# Designing a minibinder against a Streptomyces SsgA family protein

The target is an SsgA family sporulation and cell division regulator from Streptomyces.

Target sequence: MEAEVRAMVPMELETGEDGAGRAPLSAELAYAAADPFAVTMTFYCDGDEVTRWRLDRQQLAEGCRYPVGEGDVRIAPAPGAARGTRVRVELLGTPGPAGRDRAVLYAATADVTAFLATAHAVVPPGEERVCLDDLVSRLVREASPASPEATPTFPVEDHLPR

Starting binder: SPSRAERVARMLERRGSPGFADLVRIADEGDPAALEILEAVYRYVERRRRNREMGEIYEGLRPVVEELARRARR

The two are predicted to dock like this:
Amino acid sequence: MEAEVRAMVPMELETGEDGAGRAPLSAELAYAAADPFAVTMTFYCDGDEVTRWRLDRQQLAEGCRYPVGEGDVRIAPAPGAARGTRVRVELLGTPGPAGRDRAVLYAATADVTAFLATAHAVVPPGEERVCLDDLVSRLVREASPASPEATPTFPVEDHLPR
Amino acid sequence: SPSRAERVARMLERRGSPGFADLVRIADEGDPAALEILEAVYRYVERRRRNREMGEIYEGLRPVVEELARRARR
């Protein structure tokens, strides 16, 4: 709703025991100047939002060219025959009693770079501005184990379809 | 004469970031929770140092964070 630019991007989810299968899904990429370092990726099943992830805009751009990322989001050119035409996005869920969910998704590099061009037209790289006290306050809340405002760095995390 | 941490804290106040200035001072006093948060802010600005504003903050913070990290290892 607050996004200034959006694009629906077809993606493929790795499926199966060894990740050999592929299942199609759709993602909406969204960007707004109010959250200038982030691209929101919202995944849909049957028209309903399944999960939403907040990715670093610069890492998404760099990940189209070489591996980047740490922690819960890793982005790289796809391996093998898809190298140069697809980007691989790995998302790691919060550890829980059943272990840690992991999702690997592929998108056409051209679709991602076209969206990033629209986001860069809204706020050029290097022109991003944030309130530093708001950043510090958020990080203080995230360090507090009982704070209801200390939400995860990523949006609501639902497990992606297996 | 003011410490490097105090000089950075005053610069942050001039930029309109008094909460961030307080964080730097508290970390300089040796509070380990404040240092942890300061290091998180430092990593945030470091990753974004190509941005002009973040780069300026990064360059001001770097010698302070390096000094505080050295103290914490002792």
């Amino acid at each position: 709703m607050e996004a200034e630019v959006r694009a629906m991007v077809p993606m493929e989810l790795e499926t199966g025991e060894d990740g050999a299968g592929r299942a199609p899904l759709s993602a909406e990429l969204a960007y707004a100047a109010a959250d200038p370092f982030a691209v929101t990726m919202t995944f849909y099943c049957d028209g309903d939002e399944v999960t939403r992830w907040r990715l670093d805009r610069q890492q998404l751009a760099e990940g189209c060219r070489y591996p980047v990322g740490e922690g819960d989001v890793r982005i790289a050119p796809a391996p093998g025959a898809a190298r140069g035409t697809r980007v691989r996005v790995e998302l790691l869920g919060t550890p829980g009693p059943a272990g840690r969910d992991r999702a690997v998704l592929y998108a056409a590099t051209a679709d991602v770079t076209a969206f990033l061009a629209t986001a860069h037209a809204v706020v050029p790289p290097g022109e991003e501005r944030v309130c530093l006290d708001d950043l510090v306050s958020r990080l203080v809340r995230e360090a507090s184990p009982a704070s209801p405002e200390a939400t995860p760095t990523f949006p609501v995390e639902d497990h992606l379809p297996r | 004469s003011p410490s490097r941490a105090e000089r950075v804290a005053r610069m942050l106040e001039r930029r309109g970031s008094p909460g961030f200035a307080d964080l730097v001072r508290i970390a300089d006093e040796g509070d380990p929770a404040a240092l942890e948060i300061l290091e998180a802010v430092y990593r945030y600005v470091e990753r974004r140092r190509r941005n002009r504003e973040m780069g300026e903050i990064y360059e001001g913070l770097r010698p302070v964070v390096e000094e505080l990290a050295r103290r914490a290892r002792r």

Every structure and binding outcome here is a computational prediction, not a measurement.

## 1. Pro18Glu and Glu53Leu

This candidate is predicted to perform far worse than the starting binder, our first working design. Originally, Pro18 only grazes target Asp133, and Glu53 target Arg129 and Val130. The candidate has no reliable pose, and such faint contacts do not explain why.

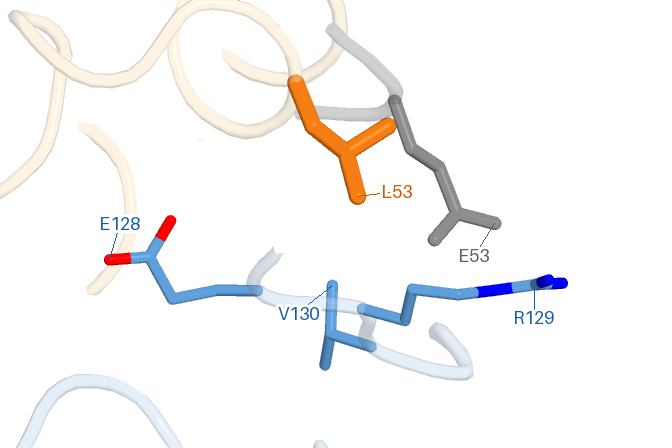
Glu53Leu near target Glu128, Arg129 and Val130, with the old side chain gray, the new one orange and target residues blue. These views use one predicted model apiece and draw its polar contacts as dashes; the text counts only contacts that most of the models share.

## 2. Gly16Arg and Ile57Glu

With these changes, the modelled binder appears to fall far short of the working design. Gly16, in a loop, skims target Asp133, while Ile57 rests on target Leu132. No trustworthy pose emerges. A charge beside leucine may be costly, as may losing glycine's flexibility.

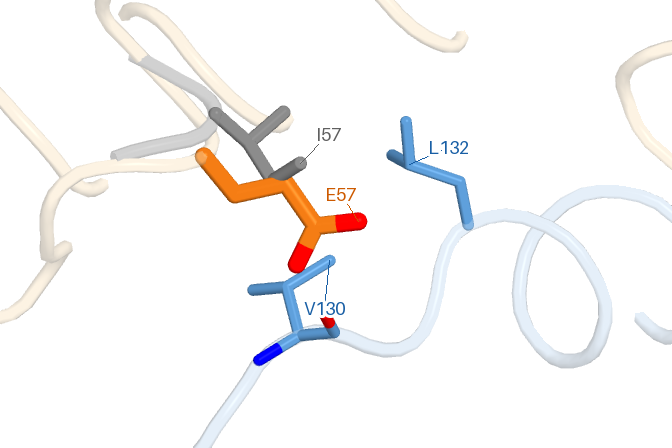
Ile57Glu near target Val130 and Leu132.

## 3. Leu23Phe and Asn51Arg

The binder's predicted hold loosens sharply. Leu23 had packed against target Val136, and Asn51 had touched target Phe37 and hydrogen-bonded to Gly126 and Glu128. The new pose is uncertain, but either larger side chain might disturb a close fit.

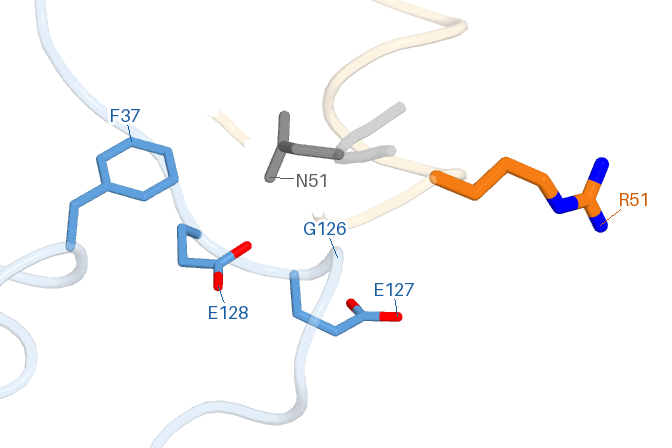
Asn51Arg laid onto the earlier pose, near target Phe37, Gly126, Glu127 and Glu128.

## 4. Phe20Thr and Arg48Gln

Computed binding strength shrinks. Thr20 keeps the contacts of Phe20 with target Leu132, Asp133 and Val136, adding a hydrogen bond to Asp133. Gln48 still touches target Phe37 but loses the salt bridge to Asp56. The pose shifts, and binder Asn51 releases target Gly126. The added bond apparently cannot offset the losses.

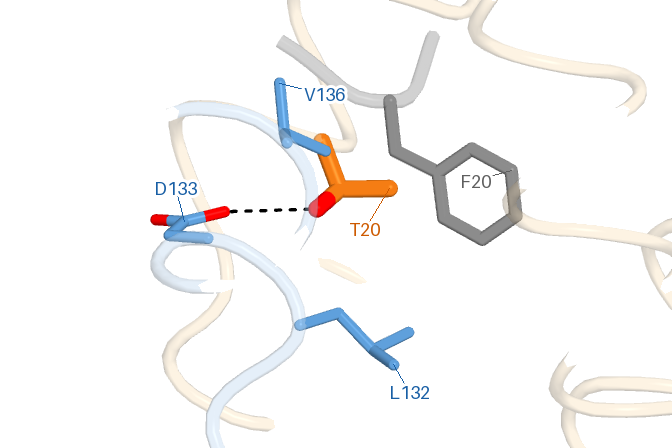
Phe20Thr near target Leu132, Asp133 and Val136.

## 5. Ser17Tyr and Ile37Thr

This pair is likely a wash in predicted binding, and is not kept. Where Ser17 hardly reached the target, Tyr17 lies against its Cys131 and Leu132 and hydrogen-bonds to its Val130 backbone. The smaller, polar Thr37 largely gives up isoleucine's contact with target Val140. Gain and loss may cancel, though neighboring contacts also rearrange.

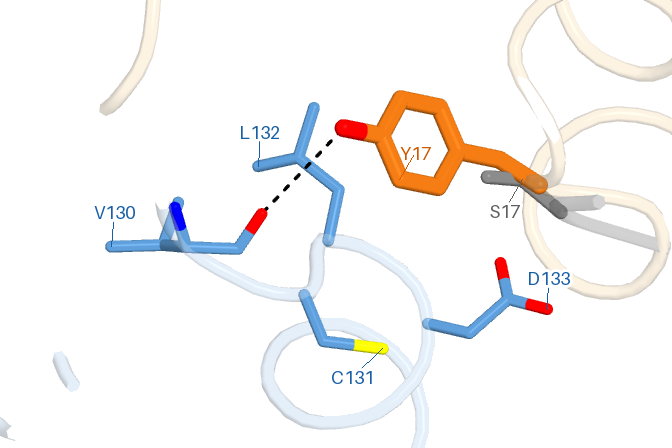
Ser17Tyr near target Val130, Cys131, Leu132 and Asp133.

## 6. Tyr44Met and Ile57Met

This candidate is computed to perform much worse than the working design. Tyr44, in helix 3, had covered target Phe37 and Leu135, and Ile57 had met target Leu132. No dependable pose results. Methionine is hydrophobic too, so shape or rigidity may matter at one or both positions.

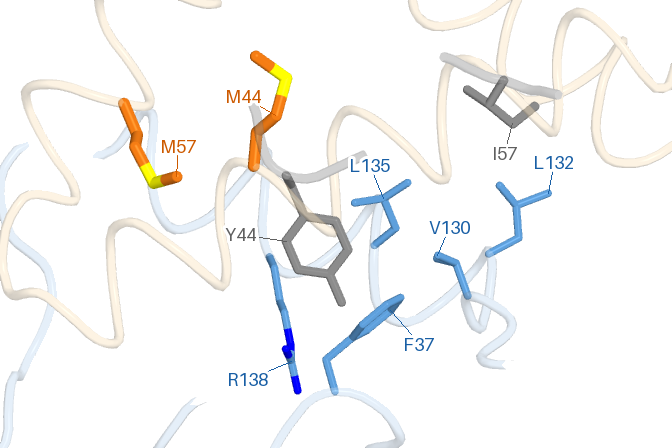
Tyr44Met and Ile57Met near target Phe37, Val130, Leu132 and Leu135.

## 7. Pro18Leu and Phe20Asn

The modelled binder appears to underperform the working design by a wide margin, and cannot be placed confidently. Polar asparagine plausibly suits target Leu132 and Val136 less than Phe20 does. Pro18 scarcely contacts the target, but may help shape the start of helix 2.

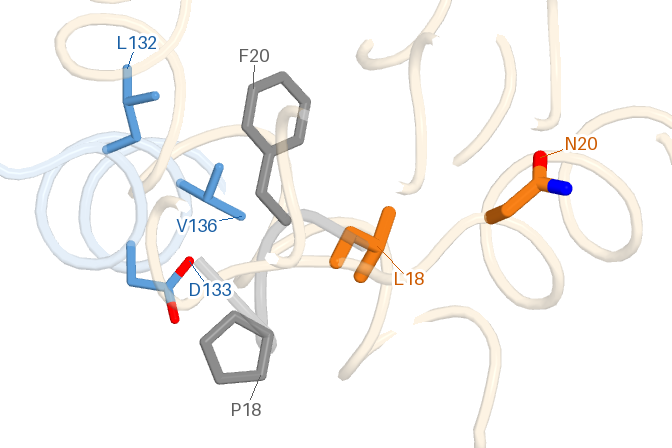
Phe20Asn and Pro18Leu laid onto the earlier pose, near target Leu132, Asp133 and Val136.

## 8. Arg48Val and Arg50Met

The predicted hold loosens. Val48 still meets target Phe37, but the arginines' salt bridges, to target Asp56 and Glu62 respectively, disappear, and Met50 offers little instead. The pose moves and binder Asn51 loses its hydrogen bonds, suggesting that these polar contacts support one another.

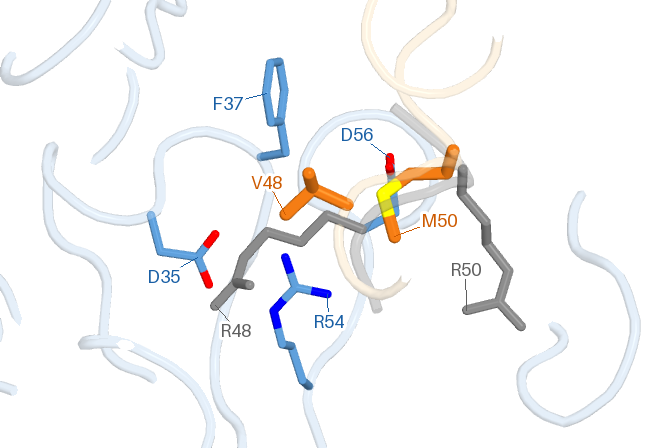
Arg48Val and Arg50Met near target Phe37, Arg54 and Asp56, with the old binder laid onto the new pose.

## 9. Gly19His and Ala40Met

Predicted binding strength persists at about the same level, so the working design stands. His19 retains glycine's backbone hydrogen bond to target Asp133 and also leans on that residue. Met40 packs against target Leu139, which alanine only brushed. Extra contact need not bring extra predicted affinity.

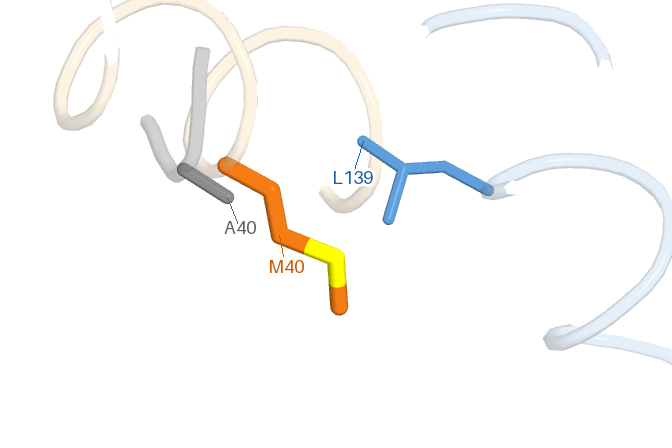
Ala40Met near target Leu139.

## 10. Tyr44Lys and Arg48Tyr

The predictions make this a likely setback. Lys44 loses tyrosine's contact with target Phe37 and hardly reaches Leu135. Tyr48 stays on target Phe37 but trades the Asp56 salt bridge for packing and a hydrogen bond. Poorer hydrophobic coverage and the lost charge pair could both contribute.

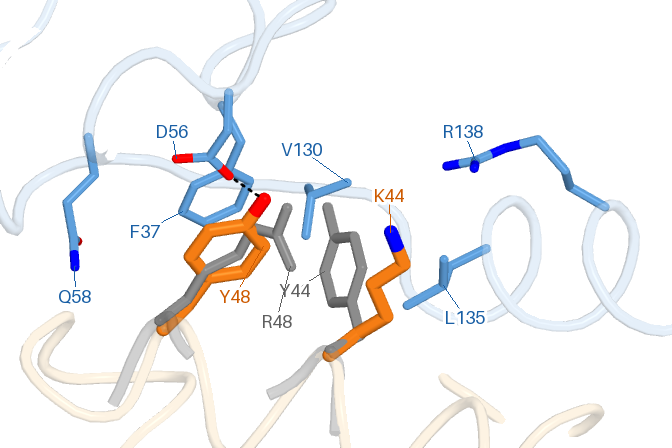
Tyr44Lys and Arg48Tyr near target Phe37, Asp56 and Leu135.

## 11. Tyr44Met and Arg52Thr

This candidate is predicted to perform far below the working design. Met44 keeps target Leu135 but loses Phe37, while neither residue at binder position 52 makes steady contact. With candidate 6, this casts suspicion on losing the ring, although Thr52 could affect helix 4.

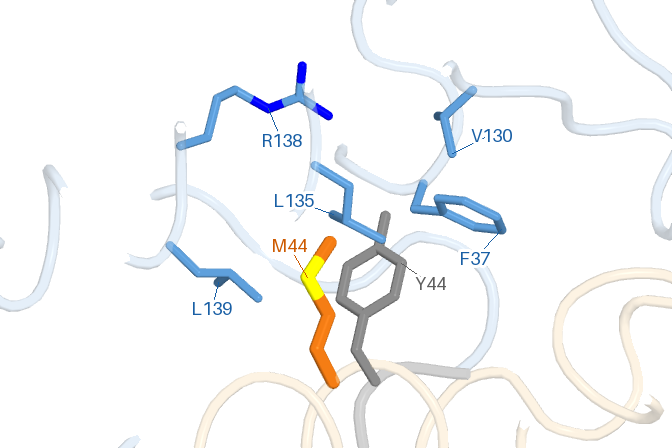
Tyr44Met near target Phe37, Val130 and Leu135.

## 12. Ser17Tyr and Arg50Tyr

The modelled binder appears to outbind the working design, and both changes carry forward. Tyr17 repeats its contacts from candidate 5. Tyr50 exchanges the salt bridge to target Glu62 for packing on Gln58, Pro125, Gly126 and Glu128, with a hydrogen bond to Glu128. Tyrosine's broad ring and hydroxyl seem suited to both sites, though neither change is tested alone.

As in candidate 5, binder Tyr44 moves from target Phe37 to Leu132, and binder Met54 and Ile57 lose contacts. Losing the Phe37 contact therefore need not be harmful by itself.

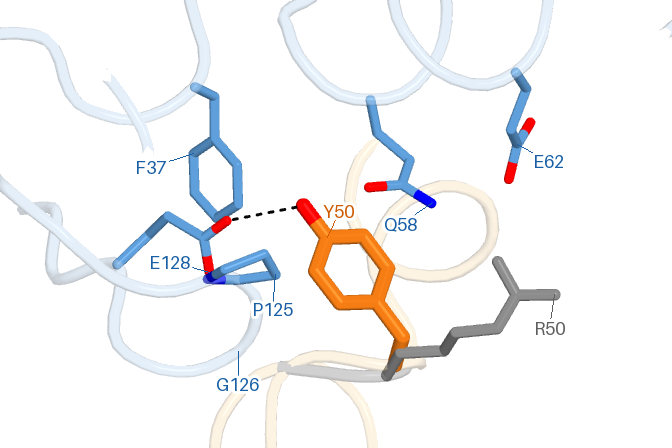
Arg50Tyr near target Gln58, Glu62, Pro125, Gly126 and Glu128.

## 13. Phe20Leu and Leu23Ile

The predicted hold is essentially unchanged from the new working design, and neither change is kept. Both positions still cover target Val136, and the backbone bond to target Asp133 survives. Leu20 loses target Leu132, but binder Val45 now reaches it, perhaps compensating.

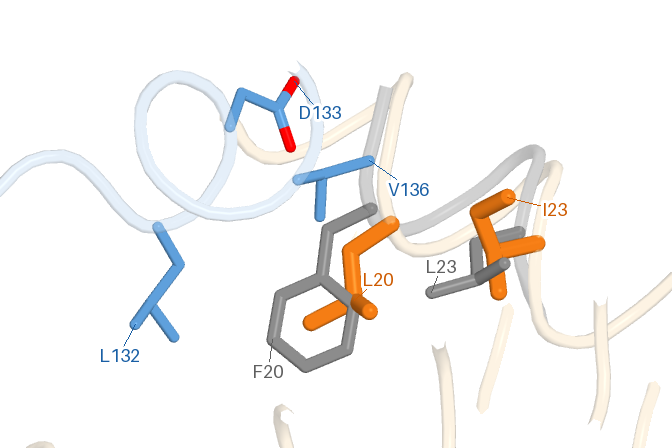
Phe20Leu and Leu23Ile near target Leu132, Asp133 and Val136.

## 14. Ile37Val and Arg47Ile

Computed binding strength shrinks greatly, with no credible pose. In the working design, Ile37 meets target Leu139, Val140 and Ala143, while Arg47 lies on target Gln59 and pairs with Glu70. Since position 37 tolerated threonine alongside Tyr17, the lost arginine is the likelier, though unproven, cause.

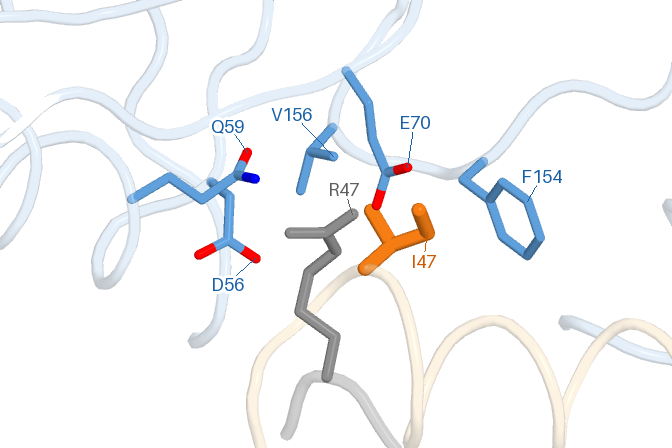
Arg47Ile laid onto the earlier pose, near target Asp56, Gln59 and Glu70.

## 15. Phe20Ile and Tyr44Arg

This is likely a major setback for predicted binding. Ile20 preserves phenylalanine's contacts, whereas Arg44 keeps target Leu135 but loses Leu132. Binder Val45 and Ile57 pick up that leucine, and Arg47 pairs with target Asp56, without rescuing the candidate. Replacing a ring with a charge on this hydrophobic patch is the more plausible problem.

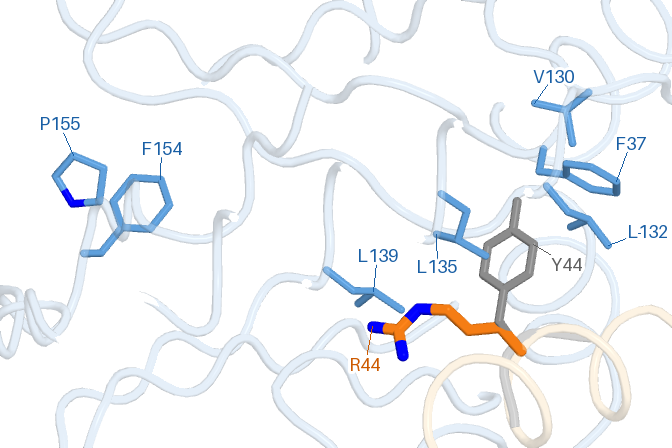
Tyr44Arg near target Phe37, Leu132 and Leu135.

## 16. Tyr44Phe and Arg52Pro

This candidate is predicted to perform better than the working design, and both changes are kept. Phe44 retains target Leu132 and Leu135 and regains Phe37, while binder Val45 also reaches Leu132. Pro52 settles against target Gly126, which arginine only skimmed. Removing the hydroxyl may improve the hydrophobic fit, and proline may steady the start of helix 4; their contributions cannot be separated.

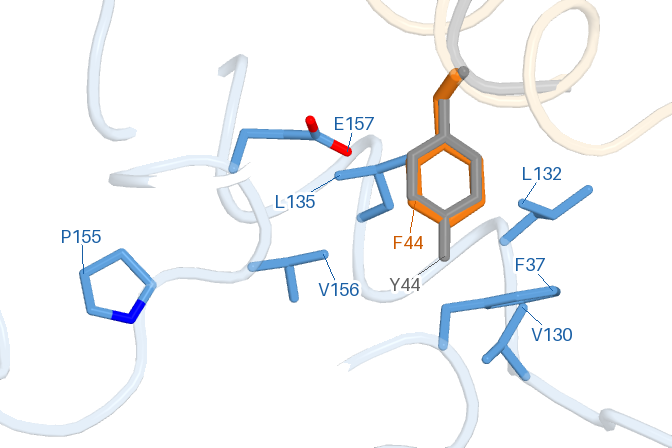
Tyr44Phe near target Phe37, Val130, Leu132 and Leu135.

## What the target wants from a binder

Candidate 16 is the best design overall, with a confidently modelled interface and far better predicted binding than the start. It carries Ser17Tyr, Tyr44Phe, Arg50Tyr and Arg52Pro.

Final binder: SPSRAERVARMLERRGYPGFADLVRIADEGDPAALEILEAVYRFVERRRYNPEMGEIYEGLRPVVEELARRARR

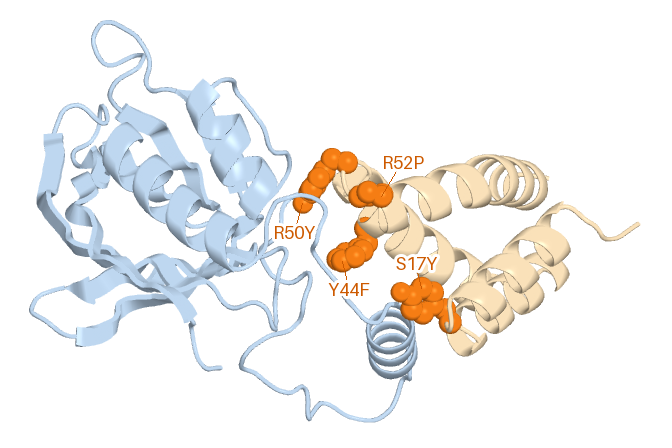
The final complex, with the target pale blue, the binder pale orange and side chains that differ from the start as orange spheres.

The predictions favor hydrophobic coverage of target Phe37, Leu132, Leu135, Val136, Leu139 and Val140. Binder position 44 appears to need an aromatic ring, with phenylalanine in the best design. Nonpolar residues at 20, 23, 37, 41, 45 and 54 complete this surface, and the backbone at 19 and 20 bonds to target Asp133.

Around that core, they favor Tyr17 against target residues 130–133, and Tyr50, Asn51 and Pro52 against the target loop spanning Pro125 to Glu128. Arginines seem worth keeping at binder positions 47, beside target Gln59, and 48, paired with target Asp56.

They disfavor methionine or charged residues at 44, small polar residues at 20, and replacing Pro18, Arg47, Arg48, Asn51 or Ile57. Because every candidate changes two positions, these cautions remain inferences, best supported at 44 and 48, where several different replacements accompany weaker predicted binding.